The target, a DUF309 domain-containing protein from Bacillales (or possibly one domain of it), had this sequence: MTFPLEYIDFLVHFHGDRDYFECHELLEEYWKEVDIRNKESVWVGLIQLAVANYHHRRGNFNGALRTLKKALRIISSNEELIQKLGLNPLTLVDQIKERKAAIEERHDYQSMNLPIQSSELLEQCKARSKELSMTWLLESDLTNTQIVHRHKERDRTTVIEERNKAKQKKTNRRQ

The starting design, a 78-residue minibinder, had this sequence: QYVELEGLSEEEFEEFFEELEEALEKMEGVDQKVFMILMMLNREELEKVIEEVIELNGGNTVISIEKFAEYFVEIYQQ

Here is the predicted structure of the unmutated complex.
């Protein structure tokens, strides 16, 4: 299976700088291109897995549990696709169940490493990590407020500016 | 299905998050960035959105989840 660049970059950020906000943006853009509005898409499941880690790292246990339950449901329903994406589906499901239990017990966040089974995928992730100057399998830096609280960098003024940029981006694409 | 927006318990907030997501999923024309924003909000951040929705709703703290979803889209999709 040919792996989309957005998926490779998702994995690189997920295991490198642990920028889960960037993870969700990468797969959301890909999802819009290939499977728009399919809320049960495997891509939504992976997005929700990244979001769960984001919440857990910030100490939002309720948000982490909510999003992880949705990730578990979708990923469990897409095990064949998960395997085609180069991950071990049974190991991933077990890993998510263990994280869910840890969140229910309000245990502290720890970095998650997805069970990459495809040696081809792993080599592409490592090569891309070097290309982006990232350390593959780096532990989360809980003091990096720009990554840990990335969504808070966006006040209401920023939301308005992004709305205007999105309008401009759509106009350029139509041309 | 109406909800009182003031005085929500922690359990009521989690139910509210789920209901709001479901309402957004049933709406046509909702940009995926709106769903992403909702997924990234914590309770404190949603409380600020609730305050803004109450203002948009003329100060009325009782609202249907569908109407709340419409205001939520208005805030973030435009």
């Amino acid at each position: 299976m040919t792996f989309p660049l957005e998926y490779i970059d998702f994995l690189v950020h997920f295991h490198g700088d642990r920028d889960y906000f960037e993870c969700h943006e990468l797969l959301e853009e890909y999802w819009k291109e290939v499977d728009i509005r399919n809320k049960e898409s495997v891509w939504v499941g992976l997005i929700q897995l990244a979001v769960a880690n984001y919440h857990h790292r910030r100490g939002n246990f309720n948000g982490a549990l909510r999003t992880l339950k949705k990730a578990l449901r979708i990923i469990s329903s897409n095990e064949e696709l998960i395997q085609k994406l180069g991950l071990n589906p049974l190991t991933l499901v077990d890993q998510i169940k263990e994280r869910k239990a840890a969140i229910e017990e309000r245990h502290d966040y720890q970095s998650m490493n997805l069970p990459i089974q495809s040696s081809e995928l792993l080599e592409q992730c490592k090569a891309r990590s070097k290309e982006l100057s990232m350390t593959w399998l780096l532990e989360s830096d809980l003091t990096n407020t720009q990554i840990v609280h990335r969504h808070k960098e966006r006040d209401r003024t920023t939301v308005i500016e992004e709305r205007n940029k999105a309008k401009q981006k759509k106009t350029n694409r139509r041309q | 299905q109406y909800v009182e927006l003031e005085g929500l318990s922690e359990e009521e907030f989690e139910e509210f998050f789920e209901e709001l997501e479901e309402a957004l999923e049933k709406m046509e024309g909702v940009d995926q960035k709106v769903f992403m924003i909702l997924m990234m909000l914590n309770r404190e951040e949603l409380e600020k959105v609730i305050e803004e929705v109450i203002e948009l709703n003329g100060g009325n703290t009782v609202i249907s989840i569908e109407k709340f979803a419409e205001y939520f889209v208005e805030i973030y999709q435009q």

The site on the target was largely helical. It combined aromatic and aliphatic residues (F21, H24, W31, V44, I47, V51, Y54, H55) with the acidic E28 and many basic ones, including K32, R58, R66 and K70 on helices and R37, K39, K152, R154 and R156 on loops. All structures and binding effects described here, however plausible, were computed and not measured.

Each variant was made from the best design so far, called the incumbent, and compared with it. The starting design, which the modelling could not place on the target with confidence, was the first incumbent.

The first variant combined F17Q in binder helix 1 with M40S in helix 2, and its predicted hold on the target was looser. Both edits replaced a hydrophobic side chain with a smaller, polar one, which generally leaves less surface to bury. Neither design had a dependable pose, however, so no particular contact could be blamed. The starting design stayed.

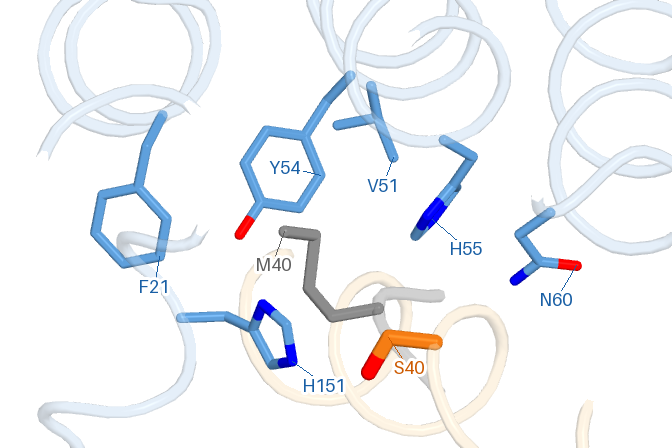
M40S is shown near target F21, V51, Y54 and H55, with the old side chain in gray, the new one in orange and the target's residues in blue. Each close-up shows one of several predicted models, with close polar atoms joined by dashes; some don't hold up in repeat predictions, and the text doesn't count them.

E18W in helix 1, together with E52D in helix 3, was flagged for a possible loss of predicted affinity. One edit traded a charge for a bulky ring, and the other shortened an acidic side chain by one carbon. The binder's position remained uncertain, leaving the loss unexplained, and both edits were dropped.

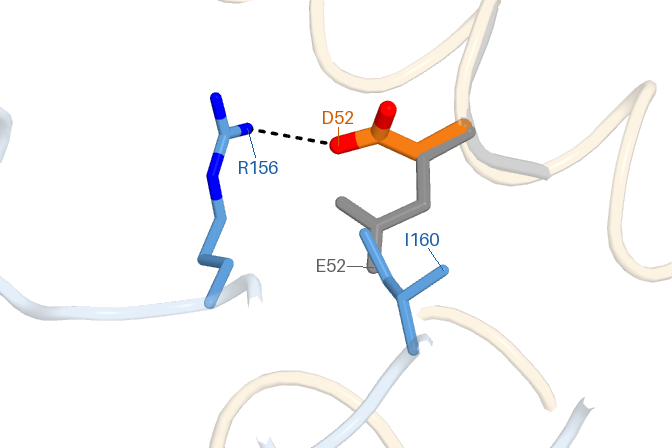
E52D is shown with target R156 and I160, the old binder laid onto the new pose.

Binding was next evaluated for L41M, in the loop after helix 2, and the edit was predicted to help. The binder now adopted a credible pose, although M41 itself only grazed target H55 and N60. Such slight contact did not account for the gain; the unbranched, more flexible methionine may have let the neighboring helix settle against the target. L41M was carried forward in the new incumbent.

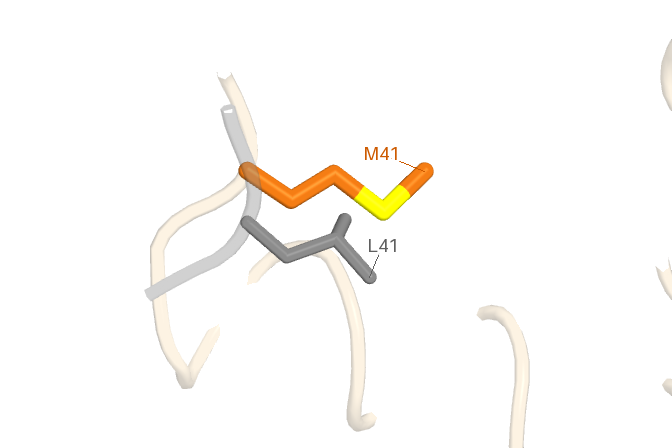
L41M is shown with no target residue close enough to be drawn.

With M39E and M40F, both in helix 2, predicted binding weakened. Binder M39 had rested against target Q48 and V51, with a backbone hydrogen bond to H55. The glutamate kept that bond and the V51 contact, and hydrogen-bonded to Q48. Binder M40 had nestled among target F21, H24, V51 and Y54, and the phenylalanine added H151 to these.

The pose shifted, however. Despite some new contacts elsewhere, binder D31, Q32 and K33 lost their respective links to target K32, W31 and E28. A rigid ring or a charge beside V51 may have displaced the helix, but the two effects could not be separated. The incumbent stayed.

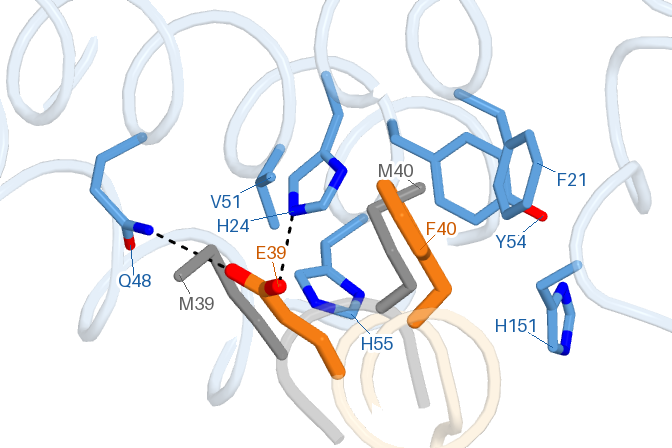
M39E and M40F are shown with target F21, H24, Q48, V51, Y54 and H55.

E25S, in helix 1, was computed to be unfavorable for binding. Binder E25 had only brushed target K39, whereas the serine formed a hydrogen bond to it. A likely reading was that a negative charge near this lysine, which attracts even without close contact, was worth more than a neutral hydrogen bond. The glutamate was retained.

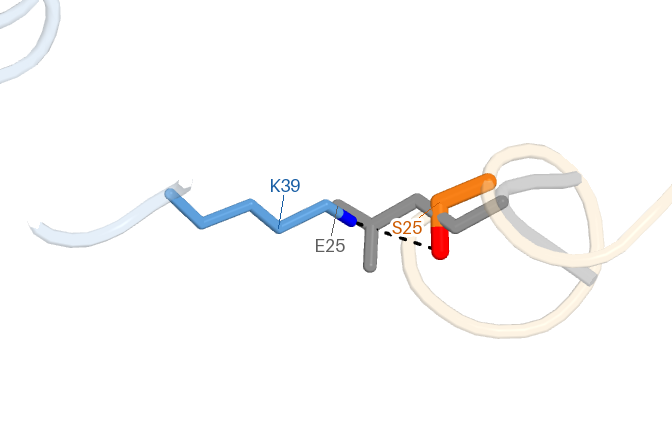
E25S is shown with target K39, the old binder laid onto the new pose.

The form of the binder carrying E14L in helix 1 and I75F in helix 4 was predicted to grip the target far less tightly. In the incumbent, E14 lay against target N62 and formed a salt bridge with R66, while I75 made a backbone hydrogen bond to target R154. The variant could no longer be placed reliably. Leucine cannot pair with arginine, which suggested one cause, though the larger ring at position 75 might also have interfered. Neither edit was kept.

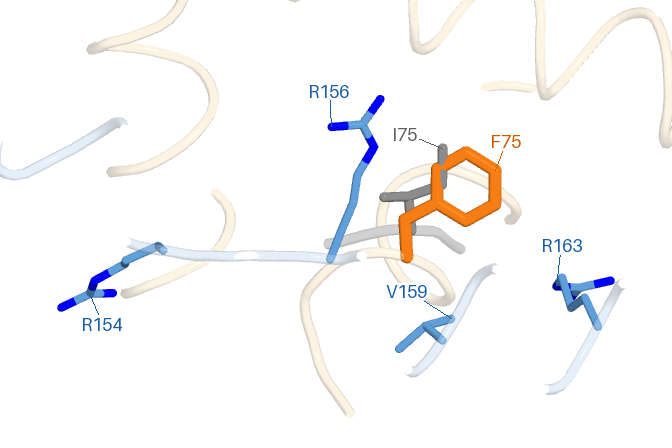
I75F is shown with target R154, R156, V159 and R163.

Another variant paired M39F in helix 2 with N42S in the following loop, and the modelled hold was looser. Binder F39 preserved the Q48 contact and the backbone bond to target H55 but no longer reached V51. Binder N42 had leaned on target N60, whereas the shorter serine only skimmed N60 and H55. Two contacts appeared elsewhere, but the salt bridge from binder E45 to target R58 disappeared. Poorer packing at either position could have caused the decline, and the incumbent stood.

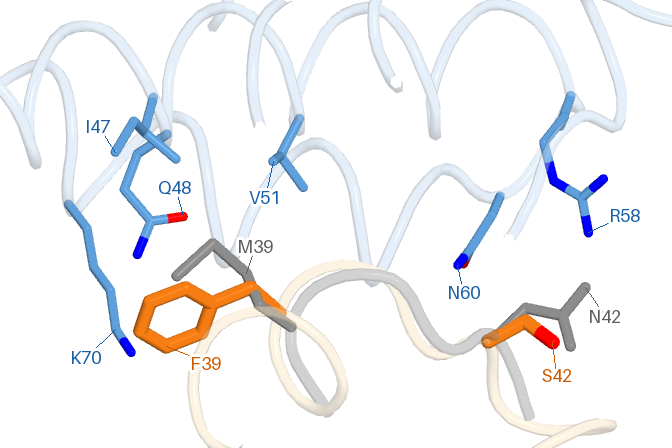
M39F and N42S are shown with target Q48, V51, R58 and N60.

Q32N with M40Y, both in helix 2, raised a flag for lower predicted affinity. Binder Q32 had lain against target W31 and K32 and hydrogen-bonded to K39. The shorter asparagine gave up these contacts for a hydrogen bond to target E28. The tyrosine kept the packing partners of M40, added target H151 and hydrogen-bonded to H24.

As with M40F, the pose moved, and binder D31 and K33 lost their bonds to target K32 and E28. The repetition suggested that a ring at position 40 gained local contacts at the expense of the start of the helix, although Q32N could also have been responsible. Both edits were discarded.

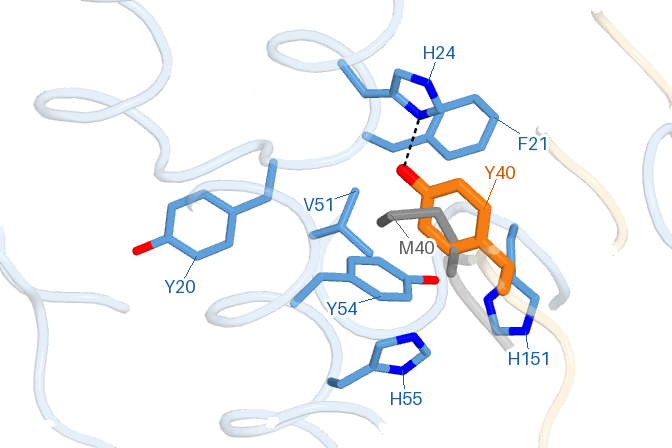
M40Y is shown with target F21, H24, V51, Y54 and H151.

Evaluation of E14W with I75E predicted severe harm to binding. Tryptophan removed the charge that had paired binder E14 with target R66, and glutamate replaced the hydrophobic I75 near target R154. No trustworthy pose remained. Two chemically different pairs of edits had now had the same result, consistent with a need for the acid at position 14, but both had also altered position 75. The incumbent was unchanged.

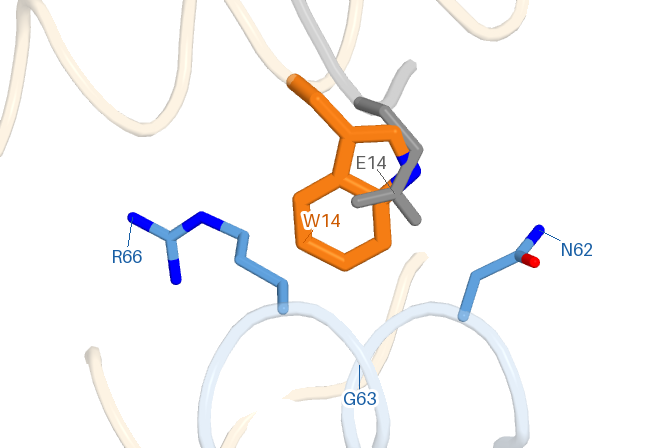
E14W is shown with target N62, G63 and R66.

With F17L in helix 1 and I75T in helix 4, binding was expected to weaken. Binder F17 had packed against target R66, a partner well suited to an aromatic ring, and the leucine scarcely reached it. The threonine lost the backbone hydrogen bond to target R154 and lay only loosely beside R154 and R156. Either loss might have mattered. The pose survived here with E14 intact, showing that I75 was not strictly required for it. The edits were set aside.

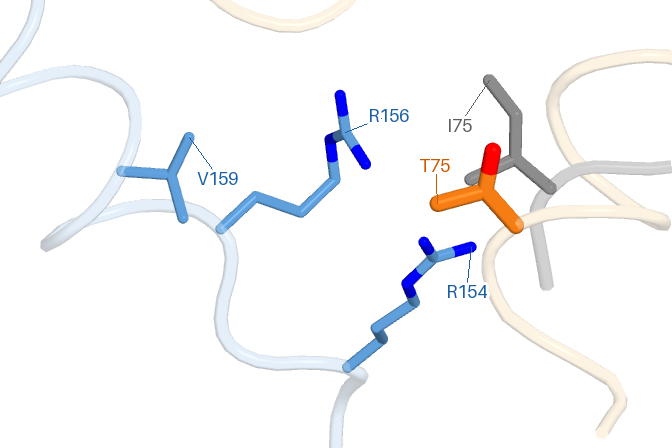
I75T is shown with target R154, R156 and V159.

E52L, in helix 3, had essentially no effect on computed binding. Binder E52 had formed a salt bridge with target R156, and the leucine instead packed against target T157, I160 and E161. The pose shifted, creating salt bridges from binder E25 to target K39 and from binder D31 to target R154, while several contacts around the start of helix 2 were lost. Gains and losses apparently balanced, and the incumbent kept its place.

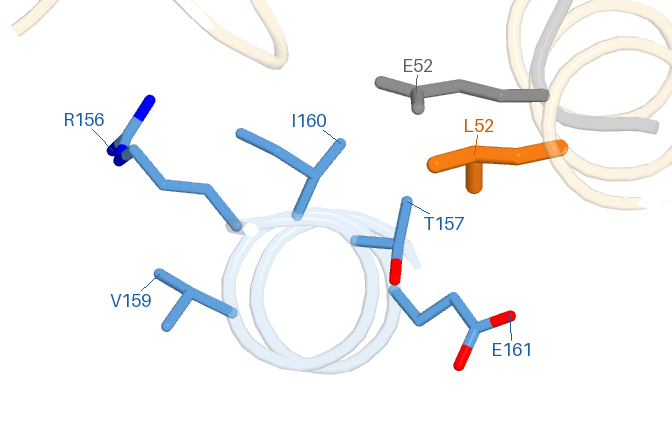
E52L is shown with target R156, T157, I160 and E161.

The form with M40I in helix 2 and L56Y in helix 3 gripped the target much less tightly in the prediction. The incumbent's M40 had occupied the patch formed by target F21, H24, V51 and Y54, and its L56 had rested on target R163. The variant had no dependable pose. Isoleucine branches close to the backbone and may have lacked methionine's reach, or the tyrosine may have been too bulky. Neither edit went forward.

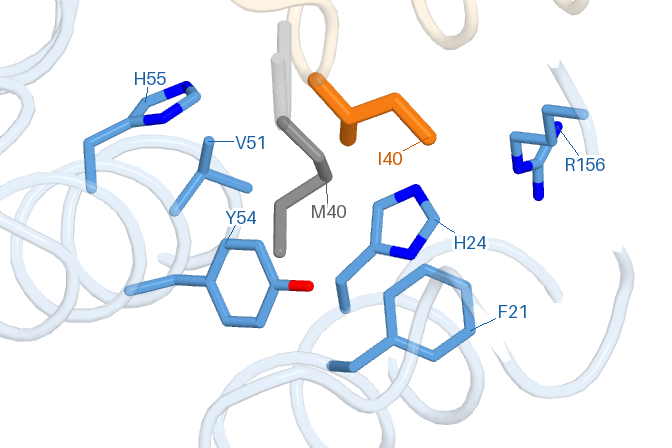
M40I is shown with target F21, H24, V51 and Y54.

A further variant combined Q32E and F35W in helix 2, and its predicted hold was far tighter. Binder Q32 had offered target K39 a hydrogen bond. Glutamate, similar in length but charged, formed salt bridges with both K39 and R37 while still lying against W31. Binder F35 had hardly met K39, whereas the larger tryptophan packed against both K39 and W31. Binder E25 also settled against K39, although binder K33 lost its backbone bond to target E28.

Surrounding the target's lysine with acids and an aromatic surface plausibly explained the gain, though neither edit was tested alone. Both joined L41M in the new incumbent.

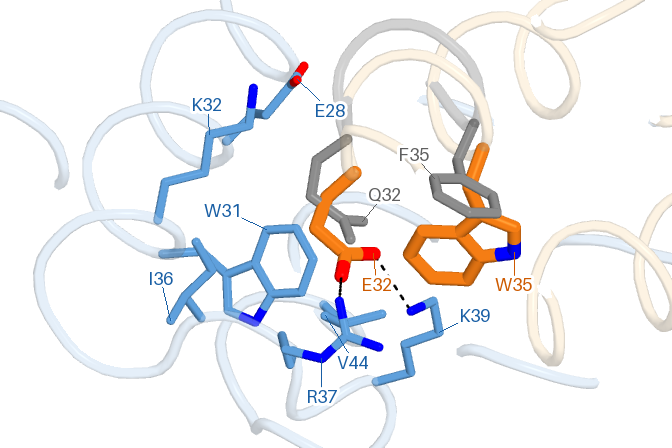
Q32E and F35W are shown with target W31, R37, K39 and V44.

M39Y in helix 2, with E52Y in helix 3, was flagged for a large loss of predicted affinity. Like phenylalanine before it, tyrosine at binder position 39 kept target Q48 and the backbone bond to H55 but lost V51. Binder E52, which in this incumbent was only marginally in contact with target R154, gave way to a ring lying against I160 and R163. The pose shifted and new contacts formed, but binder E32 lost its packing on target R37 and its salt bridge with K39. Disturbing that recently gained pairing may have been costly. The incumbent stayed.

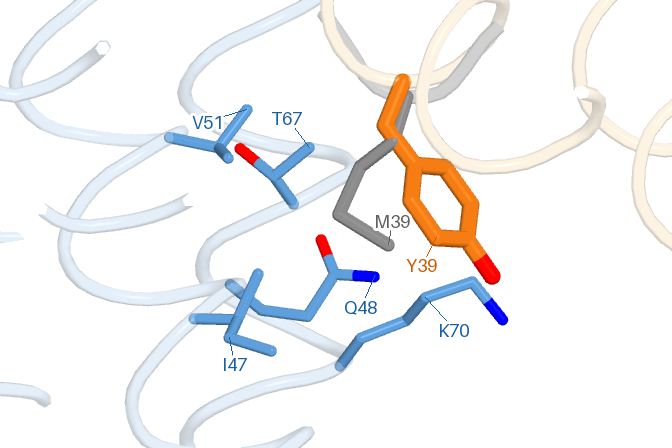
M39Y is shown with target I47, Q48 and V51.

Binding was then evaluated for K33D and M36F, both in helix 2, which together were predicted to help. Binder K33 had sat near the like-charged target K152. Aspartate removed that repulsion and formed a salt bridge with target K32, although it now lay close to the acidic E28. Binder F36 met the same target residues as the methionine had (H24, E28, W31 and I47), and its ring may have filled the space more fully.

Binder I37 gained contact with target K152, while binder E32 and W35 lost their packing on target R37 and W31, respectively. The credit could not be divided between the edits, and both were kept.

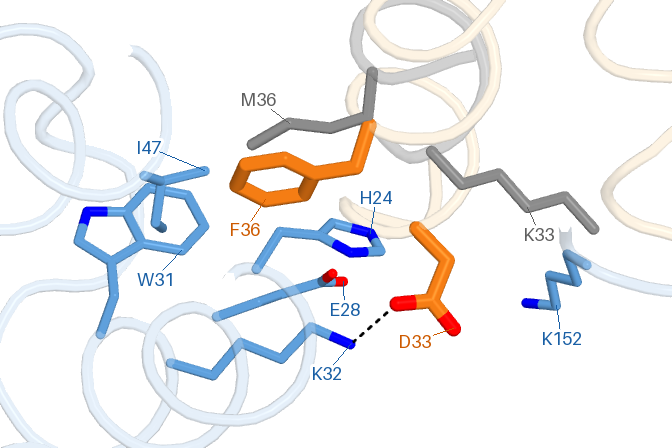
K33D and M36F are shown with target H24, E28, W31, K32, I47 and K152.

The best design overall thus carried Q32E, K33D, F35W, M36F and L41M. It had a confidently modelled interface and was predicted to bind far better than the starting design.

Its sequence was: QYVELEGLSEEEFEEFFEELEEALEKMEGVDEDVWFILMMMNREELEKVIEEVIELNGGNTVISIEKFAEYFVEIYQQ

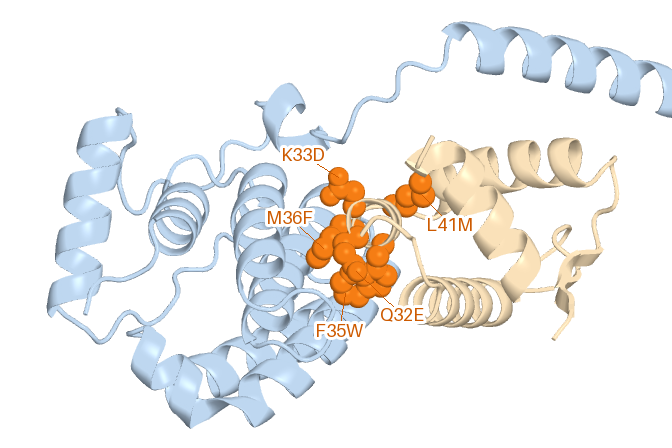
The whole final complex is shown with the target in pale blue, the binder in pale orange and the side chains that differ from the start as orange spheres.

Taken together, the predictions favored an interface carried by binder helix 2. Its front end suited acids, with D31 and D33 facing target K32 and E32 facing target K39. Aromatic side chains suited positions 35, against target K39 and V44, and 36, against target H24, E28, W31 and I47. Flexible methionines were preferred at positions 39 and 40, over the patch around target V51, and at 41 in the adjoining loop.

Around this core, the predictions favored meeting the target's basic residues with binder E14 and F17 at R66, E21 at K70, E25 at K39 and E45 at R58, while position 52 accepted either glutamate or leucine. They argued against removing the acid at 14 or 25, shortening the side chain at 17 or 32, and placing rings at 39 or 40, although most of this evidence came from paired edits. An added local contact was a poor guide to predicted binding when the edit also gave up a useful charge or moved helix 2 away from its partners.